A minibinder against phenylalanine-4-hydroxylase

The surface we are looking at belongs to phenylalanine-4-hydroxylase from Gammaproteobacteria. It is formed mostly by helices near the start of the chain, where glycines and alanines lie among aromatic and charged side chains, with loops alongside. An 87-residue minibinder covers it with its third and fourth helices and the loop between them.

The target sequence: MLTNPSFAEFTATYGRLGLNATPKERVYLARLYWMTVEFGLVDTAEGRRIYGGGIISSPKETLHALSDTPLHAPFDPMDALRTPYRIDILQPLYYVLDSLETLHELSERDIMGMVHEAMELGLFEPRFPPKPKPTEAASA

The starting binder: QSVDELRELRDEAIDIANNGPDPKKAIKFLKRVLKKLSRRRSSFSKEDLLNFVRFLFRPFQPLIDEDDDDPDAYEVSRLIFKLMALI

A model of the two together, with the target as the first chain:
Amino acid sequence: MLTNPSFAEFTATYGRLGLNATPKERVYLARLYWMTVEFGLVDTAEGRRIYGGGIISSPKETLHALSDTPLHAPFDPMDALRTPYRIDILQPLYYVLDSLETLHELSERDIMGMVHEAMELGLFEPRFPPKPKPTEAASA
Amino acid sequence: QSVDELRELRDEAIDIANNGPDPKKAIKFLKRVLKKLSRRRSSFSKEDLLNFVRFLFRPFQPLIDEDDDDPDAYEVSRLIFKLMALI
């Protein structure tokens, strides 16, 4: 699963985009990466599967990700780019791919154009409480 | 051979992260890794590099969380993306 060629090609393309990105643009690239490579789910003929590395490495996250507690939404790159997150909580929302091929297809699209559009549209409301003072929950 | 080298680098990354994440130590480590892997890219399969880079993201994640304008954190982030580009 983790060695799927589409997955490798997506990651390599992502690396090249980040090399030429501004720090602010890399924040958005990291957010999309978070919602896919780290915390992504995929529906297969054998059922819903975890491919996100951040989920796999955590027994609590693994149970949580497949439970009914979090929101499960169809993956959309614009939605993912606009979804604020916190690294220190169980995730309140997971995006679900129809196929890992979706990541290969995404790598052929104008990802930086989508990043710029997401920057203009702004972030969705956080699905989590803010960090205890003085931290900001959503802008990272 | 080459898998053994990646394992040794992974163990070193864990040591750096476990001793309190220091972005300057992370930068120094990541630059050395990049130099080594770039010079010998053909010695590593895409699969092995993908697994290695994905592993490195987790221990350095606290350093690349961009809650503020820390130039060292930005540099750690840039170096991780540069490693991805080697795949």

Each mutant is made from the running best and compared with it. Every gain, loss or tie described here, like every structure, is a computational estimate rather than a measurement.

1. We begin with R78E+F81N+A85E, which the calculation strongly disfavors. In the starting binder's helix 4, Arg78 lies against target Arg26, Phe81 covers target Tyr14, Gly15, Gly18, Arg26 and Leu29, and Ala85 meets target Gly15 and Arg16. The mutant cannot be placed reliably. Polar groups may suit this patch poorly, but we cannot single out one substitution.

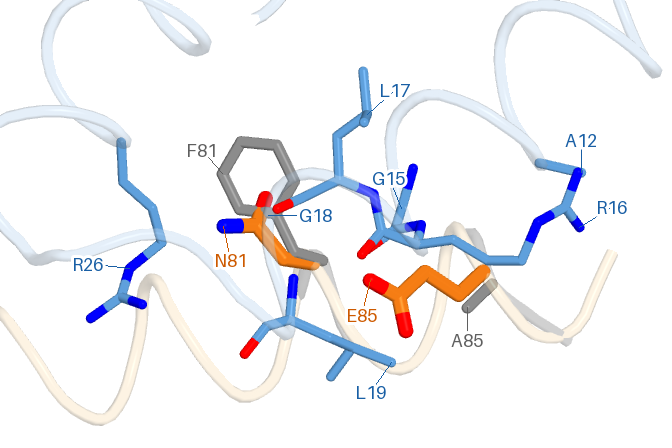
F81N+A85E laid onto the earlier pose, with old side chains gray, new ones orange, and target residues, including Gly15, Arg16 and Arg26, blue. Dashes in these pictures mark polar contacts in a single prediction; the text counts only contacts that most of the models share.

2. With Y74R+I87V, the calculation sees little difference. Binder position 74, in helix 4, touches target Pro23 either way. At the binder's tip, valine keeps target Ala8 but gives up Thr11 and Ala12, while binder Glu66 gains a salt bridge to target Arg31. These shifts may offset each other, and we keep the starting design.

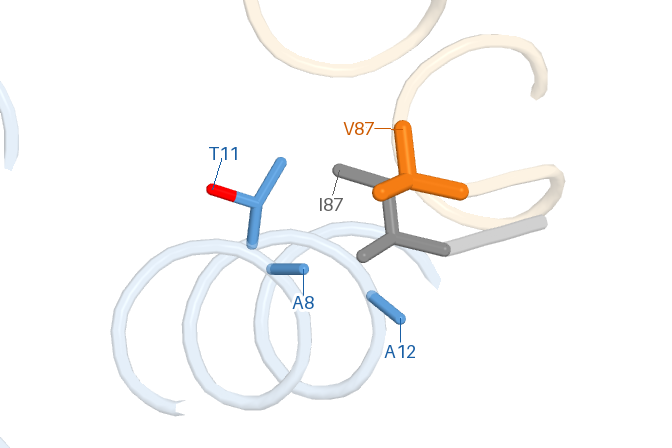
I87V beside target Ala8, Thr11 and Ala12.

3. F81H, on its own, is strongly disfavored. No dependable pose emerges once histidine replaces the phenyl ring over target Gly15 and Gly18. Glycines leave a helix's backbone exposed for a flat, hydrophobic ring to lie on, and the smaller, more polar histidine is probably a poor substitute.

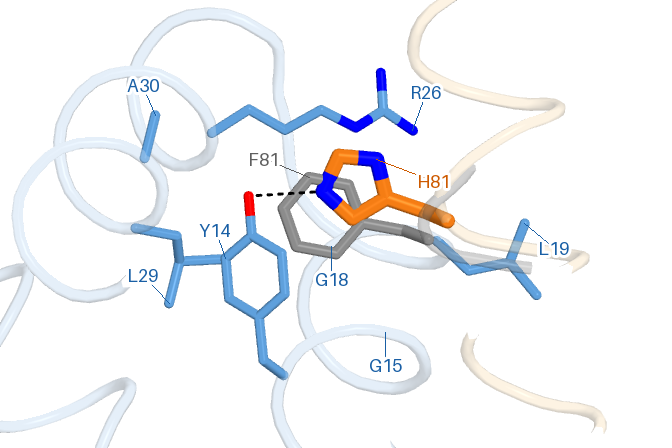
F81H among target Tyr14, Gly15, Gly18 and Leu29.

4. The calculation heavily disfavors R54L+S77E+M84L. Binder Arg54, in helix 3, normally hydrogen-bonds to the backbone of target Val37 and Tyr51. In helix 4, Ser77 grazes target Arg26, and Met84 rests on target Thr11, Gly15 and Tyr33. Lost hydrogen bonds or a branched side chain at 84 could matter, but the mutant's placement is too uncertain to say.

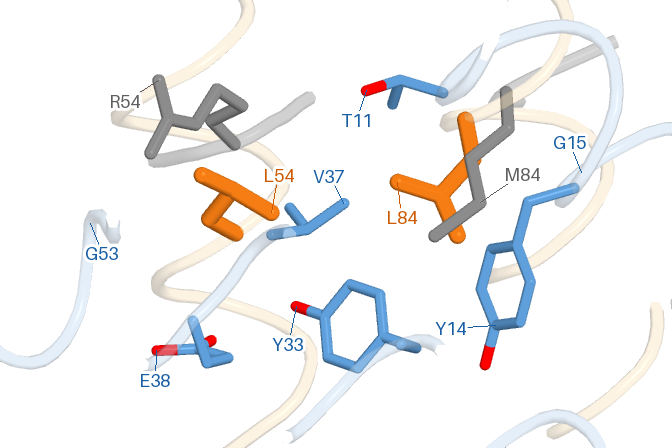
R54L+M84L with target Thr11, Gly15, Tyr33 and Val37.

5. E47Q+R54K+M84N is disfavored by a wide margin, again without a trustworthy pose. It alters binder Glu47, which touches target Thr3 from helix 3, shortens the hydrogen-bond donor at 54, and makes 84 small and polar. Suspicion falls on 54 and 84, shared with the previous mutant, though their effects remain entangled.

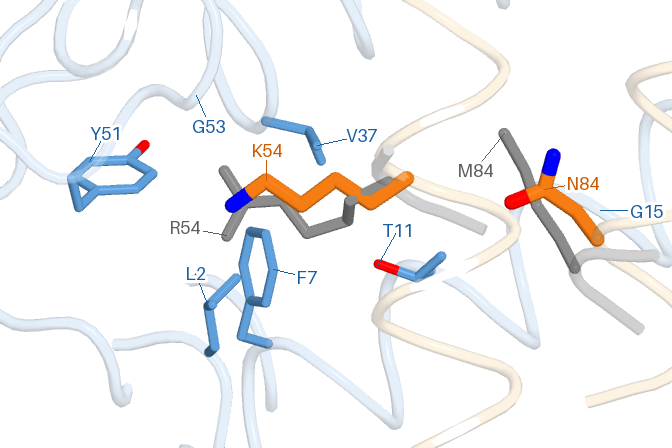
R54K+M84N with target Thr11, Gly15, Val37 and Tyr51.

6. E47N+D67M+I87L comes out about even. Binder position 47 trades contact with target Thr3 for a hydrogen bond to Asn4, and loop position 67 has no lasting partner before or after. Binder Leu87 keeps target Thr11 but leaves Ala8 and Ala12. These positions seem tolerant, and the starting design remains the running best.

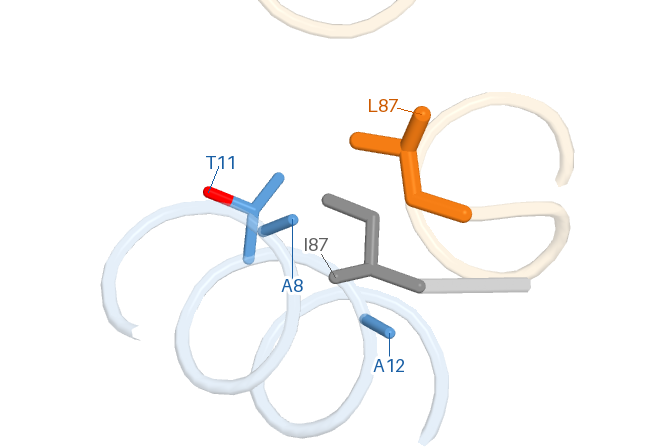
I87L beside target Ala8, Thr11 and Ala12.

7. L50A+I64P+Y74I is favored by the calculation and becomes the running best. In helix 3, the smaller Ala50 retains target Phe7 and Ala8 but loses Thr11. Binder Pro64 makes a new contact with target Tyr85, and Ile74 stays on target Pro23. Proline may steady the loop, or alanine may ease the helix's fit; the credit belongs to the set.

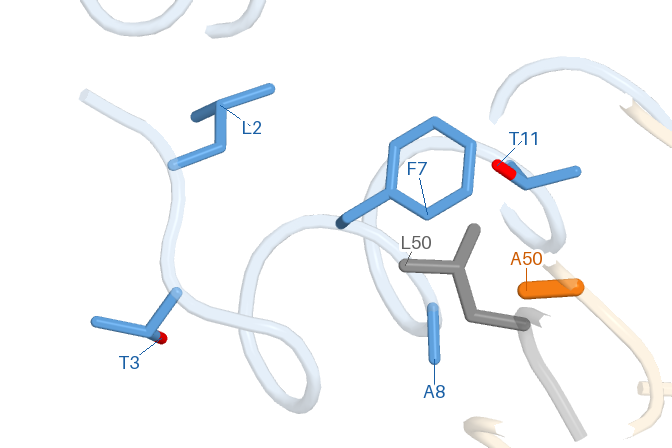
L50A facing target Phe7, Ala8 and Thr11.

8. Next is Q61D+P62A+I74N, which is disfavored. Binder positions 61 and 74 still touch target Ile87 and Pro23, respectively, but now offer a charge and a polar amide to nonpolar partners, a plausible cost. Loop position 62 loses its faint contact with target Tyr85, and binder Phe57 leaves target Ala30.

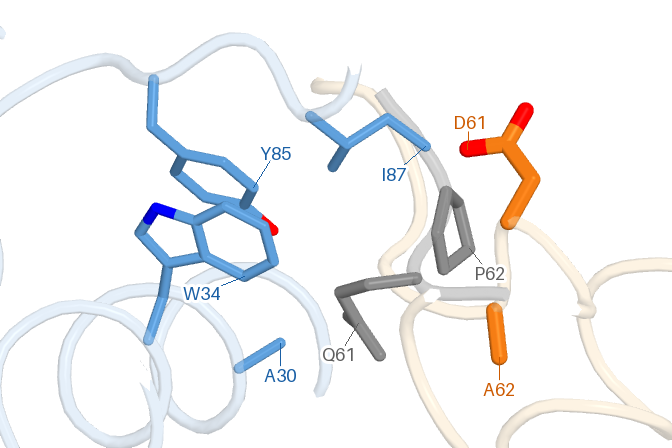
Q61D+P62A near target Trp34, Tyr85 and Ile87.

9. The calculation favors I87V alone, and we carry it forward. The binder's last residue stays against target Ala8 and Ala12 while releasing Thr11. A shorter hydrophobic side chain may sit more comfortably here, although the contacts do not really explain the gain. Its neutral showing in mutant 2 comes with Y74R and a different background.

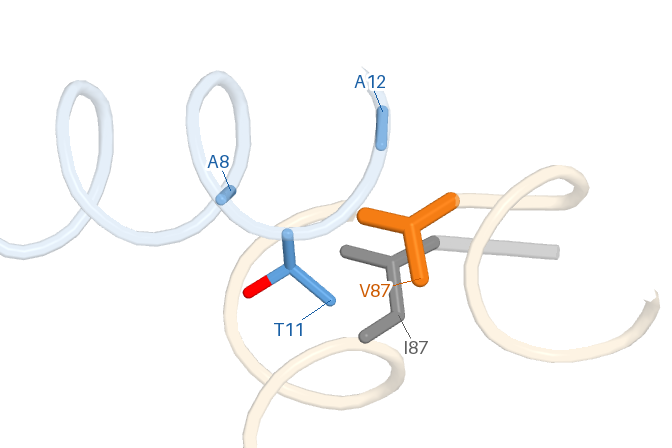
I87V with target Ala8, Thr11 and Ala12.

10. K46R+N51L, in helix 3, is favored and gives a new running best. Binder Arg46 preserves lysine's salt bridge to target Glu9 and adds packing against Ala8 and Glu9. Binder Asn51 only brushes target Phe7, and its replacement has no persistent contact. Arginine's broader end is the more visible explanation, but leucine could also help by stabilizing the helix.

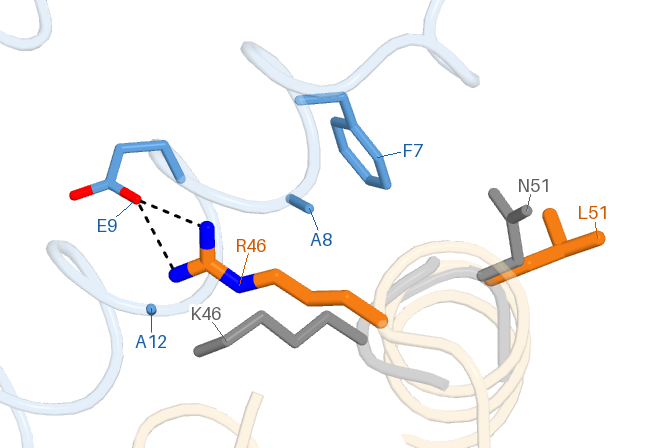
K46R+N51L near target Phe7, Ala8 and Glu9.

11. Q1S+F52L+Q61M is disfavored by the calculation. Binder positions 1 and 52 make no sustained contact in either form. In the loop, Gln61 leans on target Trp34 and hydrogen-bonds to Tyr85, whereas methionine meets target Ala30 instead. Losing that amide is a likely cost, though changes within the binder cannot be excluded.

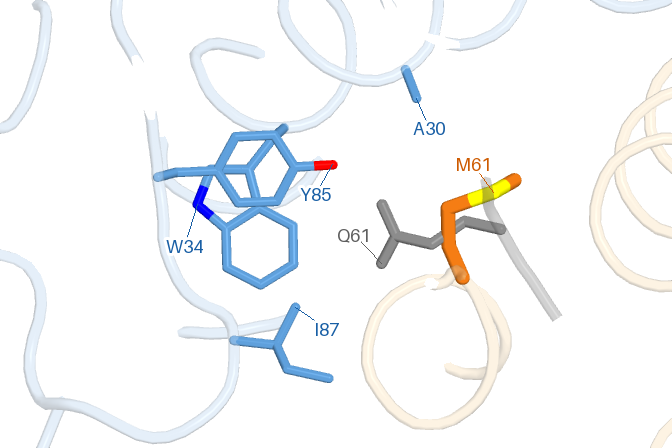
Q61M among target Ala30, Trp34 and Tyr85.

12. F81Y adds just a hydroxyl, and the calculation disfavors it. The ring keeps its packing partners and even gains hydrogen bonds to the backbone of target Arg26 and Ala30. Elsewhere, binder Arg58 loses target Trp34, and binder Pro62 loses target Arg26 and Val27. Accommodating a polar group may cost more than those bonds repay, consistent with the histidine result.

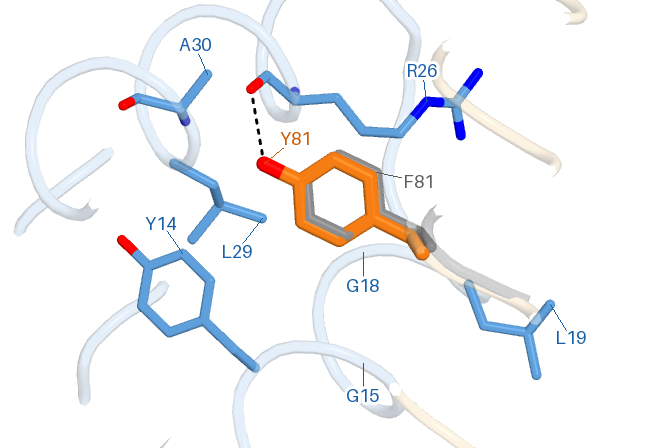
F81Y with target Tyr14, Gly18, Arg26 and Ala30.

13. R54Q is essentially neutral, so the running best stands. Glutamine keeps the packing against target Phe7 and Val37 and the hydrogen bond to the Val37 backbone, losing the bond to Tyr51. Apparently this position can do without a positive charge when a suitable donor remains.

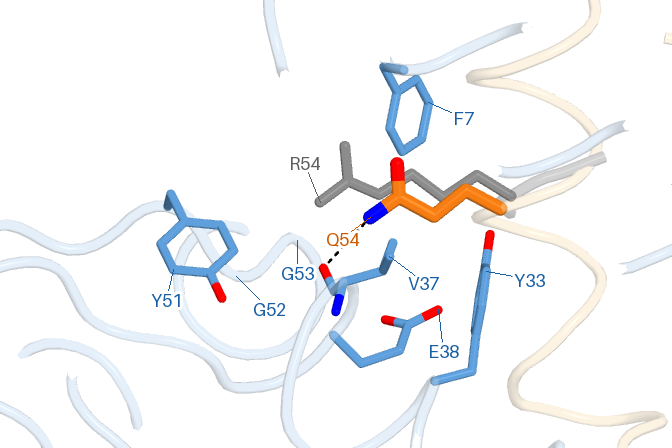
R54Q beside target Phe7, Val37 and Tyr51.

14. In the binder's loop, D65T is disfavored. Aspartate only skims target Lys131, while threonine settles against target Tyr85. Meanwhile binder Arg58 parts from target Trp34, and binder Pro62 from target Arg26 and Val27. The new contact may come at the expense of the loop's wider fit.

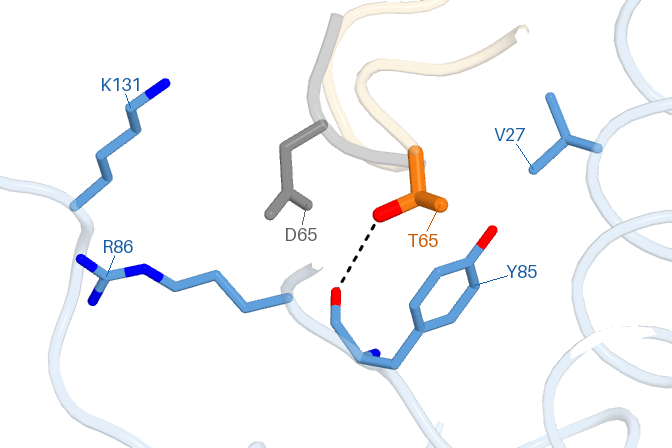
D65T near target Tyr85, Arg86 and Lys131.

15. The calculation strongly disfavors R78W+K82L. Binder position 82 still touches target Leu19, but Trp78 spreads beyond target Arg26 onto Tyr14, Gly15, Gly18, Leu19 and Leu29, largely the territory of binder Phe81. In helix 3, binder Arg46, Phe57 and Arg58 each lose packing. The bulky ring probably disturbs how the whole binder sits.

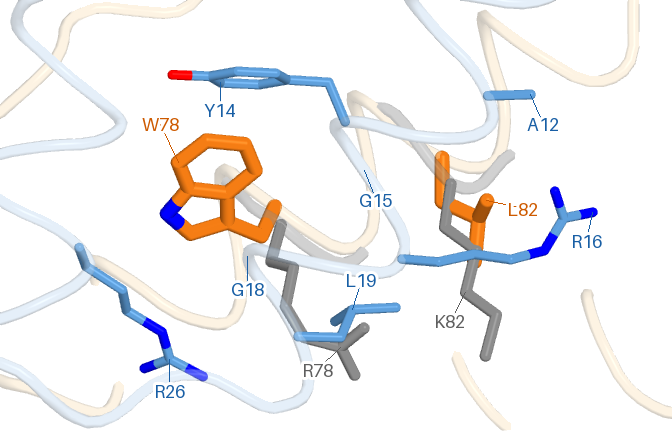
R78W+K82L near target Gly18, Leu19 and Arg26, with the old binder laid onto the new pose.

16. V53A+R54Q+D68E is favored and takes over as the running best. Binder Ala53, in helix 3, lightly touches target Thr11 and Tyr33, Gln54 holds the backbone of target Val37, and loop residue Glu68 grazes target Val27. Binder Ala50, Phe57 and Arg58 gain packing on target Thr11, Trp34 and Glu38, respectively, while binder Pro62 loses contacts. Perhaps helix 3 settles closer. Since R54Q alone is neutral, the gain seems to need at least one of its companions.

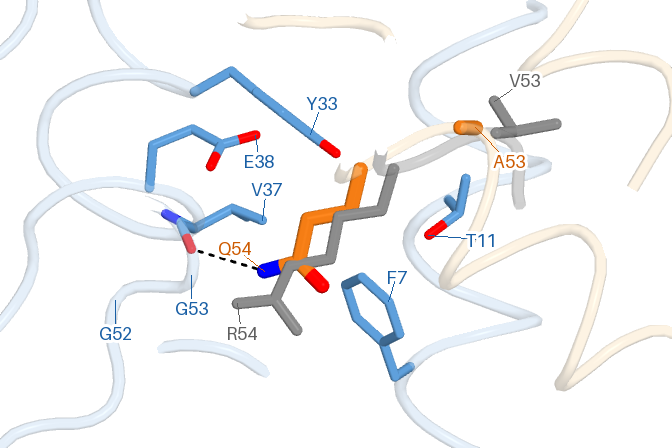
V53A+R54Q with target Phe7, Thr11, Tyr33 and Val37.

17. D67A makes no appreciable difference and is not kept. The loop aspartate has no regular partner, and alanine only just reaches target Pro23 and Val27. Binder Glu68 picks up target Lys24, while binder Leu63 and Pro64 let go of target Ile87 and Arg86, possibly an even exchange.

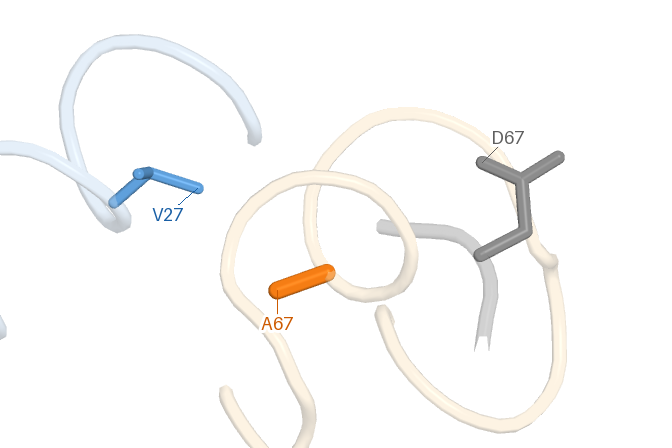
D67A near target Val27, with the old binder laid onto the new pose.

The overall best is mutant 16, which carries K46R+L50A+N51L+V53A+R54Q+I64P+D68E+Y74I+I87V. The calculation strongly favors it over the starting design and predicts its interface with confidence.

Its sequence: QSVDELRELRDEAIDIANNGPDPKKAIKFLKRVLKKLSRRRSSFSREDLALFAQFLFRPFQPLPDEDEDDPDAIEVSRLIFKLMALV

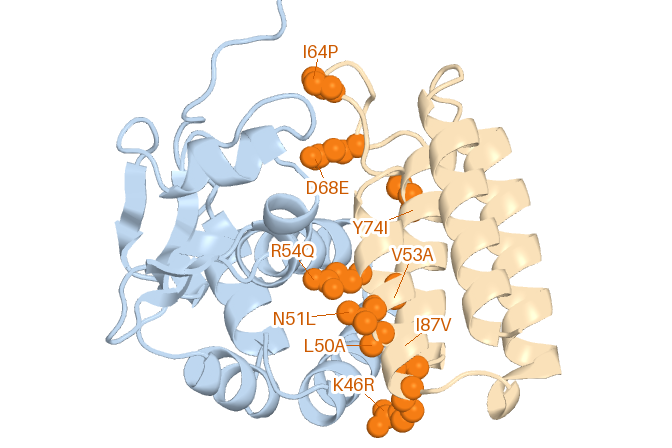
The whole final complex, with the target pale blue, the binder pale orange, and side chains that differ from the start as orange spheres.

So what does this target want from a binder? On helix 4, the predictions favor phenylalanine at 81, lying across target Tyr14, Gly18, Arg26 and Leu29. This is the clearest lesson, since both histidine and tyrosine are disfavored as single substitutions. Binder Arg78, Met84 and Ala85 complete that face and look worth keeping, though they are only ever changed in combination. At position 87, a compact valine suits target Ala8 and Ala12.

On helix 3, the favored designs have arginine at 46 near target Ala8 and Glu9, small side chains at 50 and 53, and a donor at 54 that reaches the backbone of target Val37. The preferences at 46, 50 and 53 rest on grouped substitutions. Binder Phe57 covers target Tyr33 and Trp34, and binder Arg58 pairs with target Glu38, although neither is varied. In the loop, the predictions favor designs with glutamine at 61 for target Trp34 and Tyr85, proline at 64, and aspartate over threonine at 65.

The predictions argue against polar groups on the patch under Phe81, against the bulky, hydrophobic pairing of Trp78 and Leu82, and against changing 54 and 84 together in the ways seen here. They also caution us about judging a substitution by its own new contacts, because several mutants gain locally, lose packing elsewhere and end up disfavored.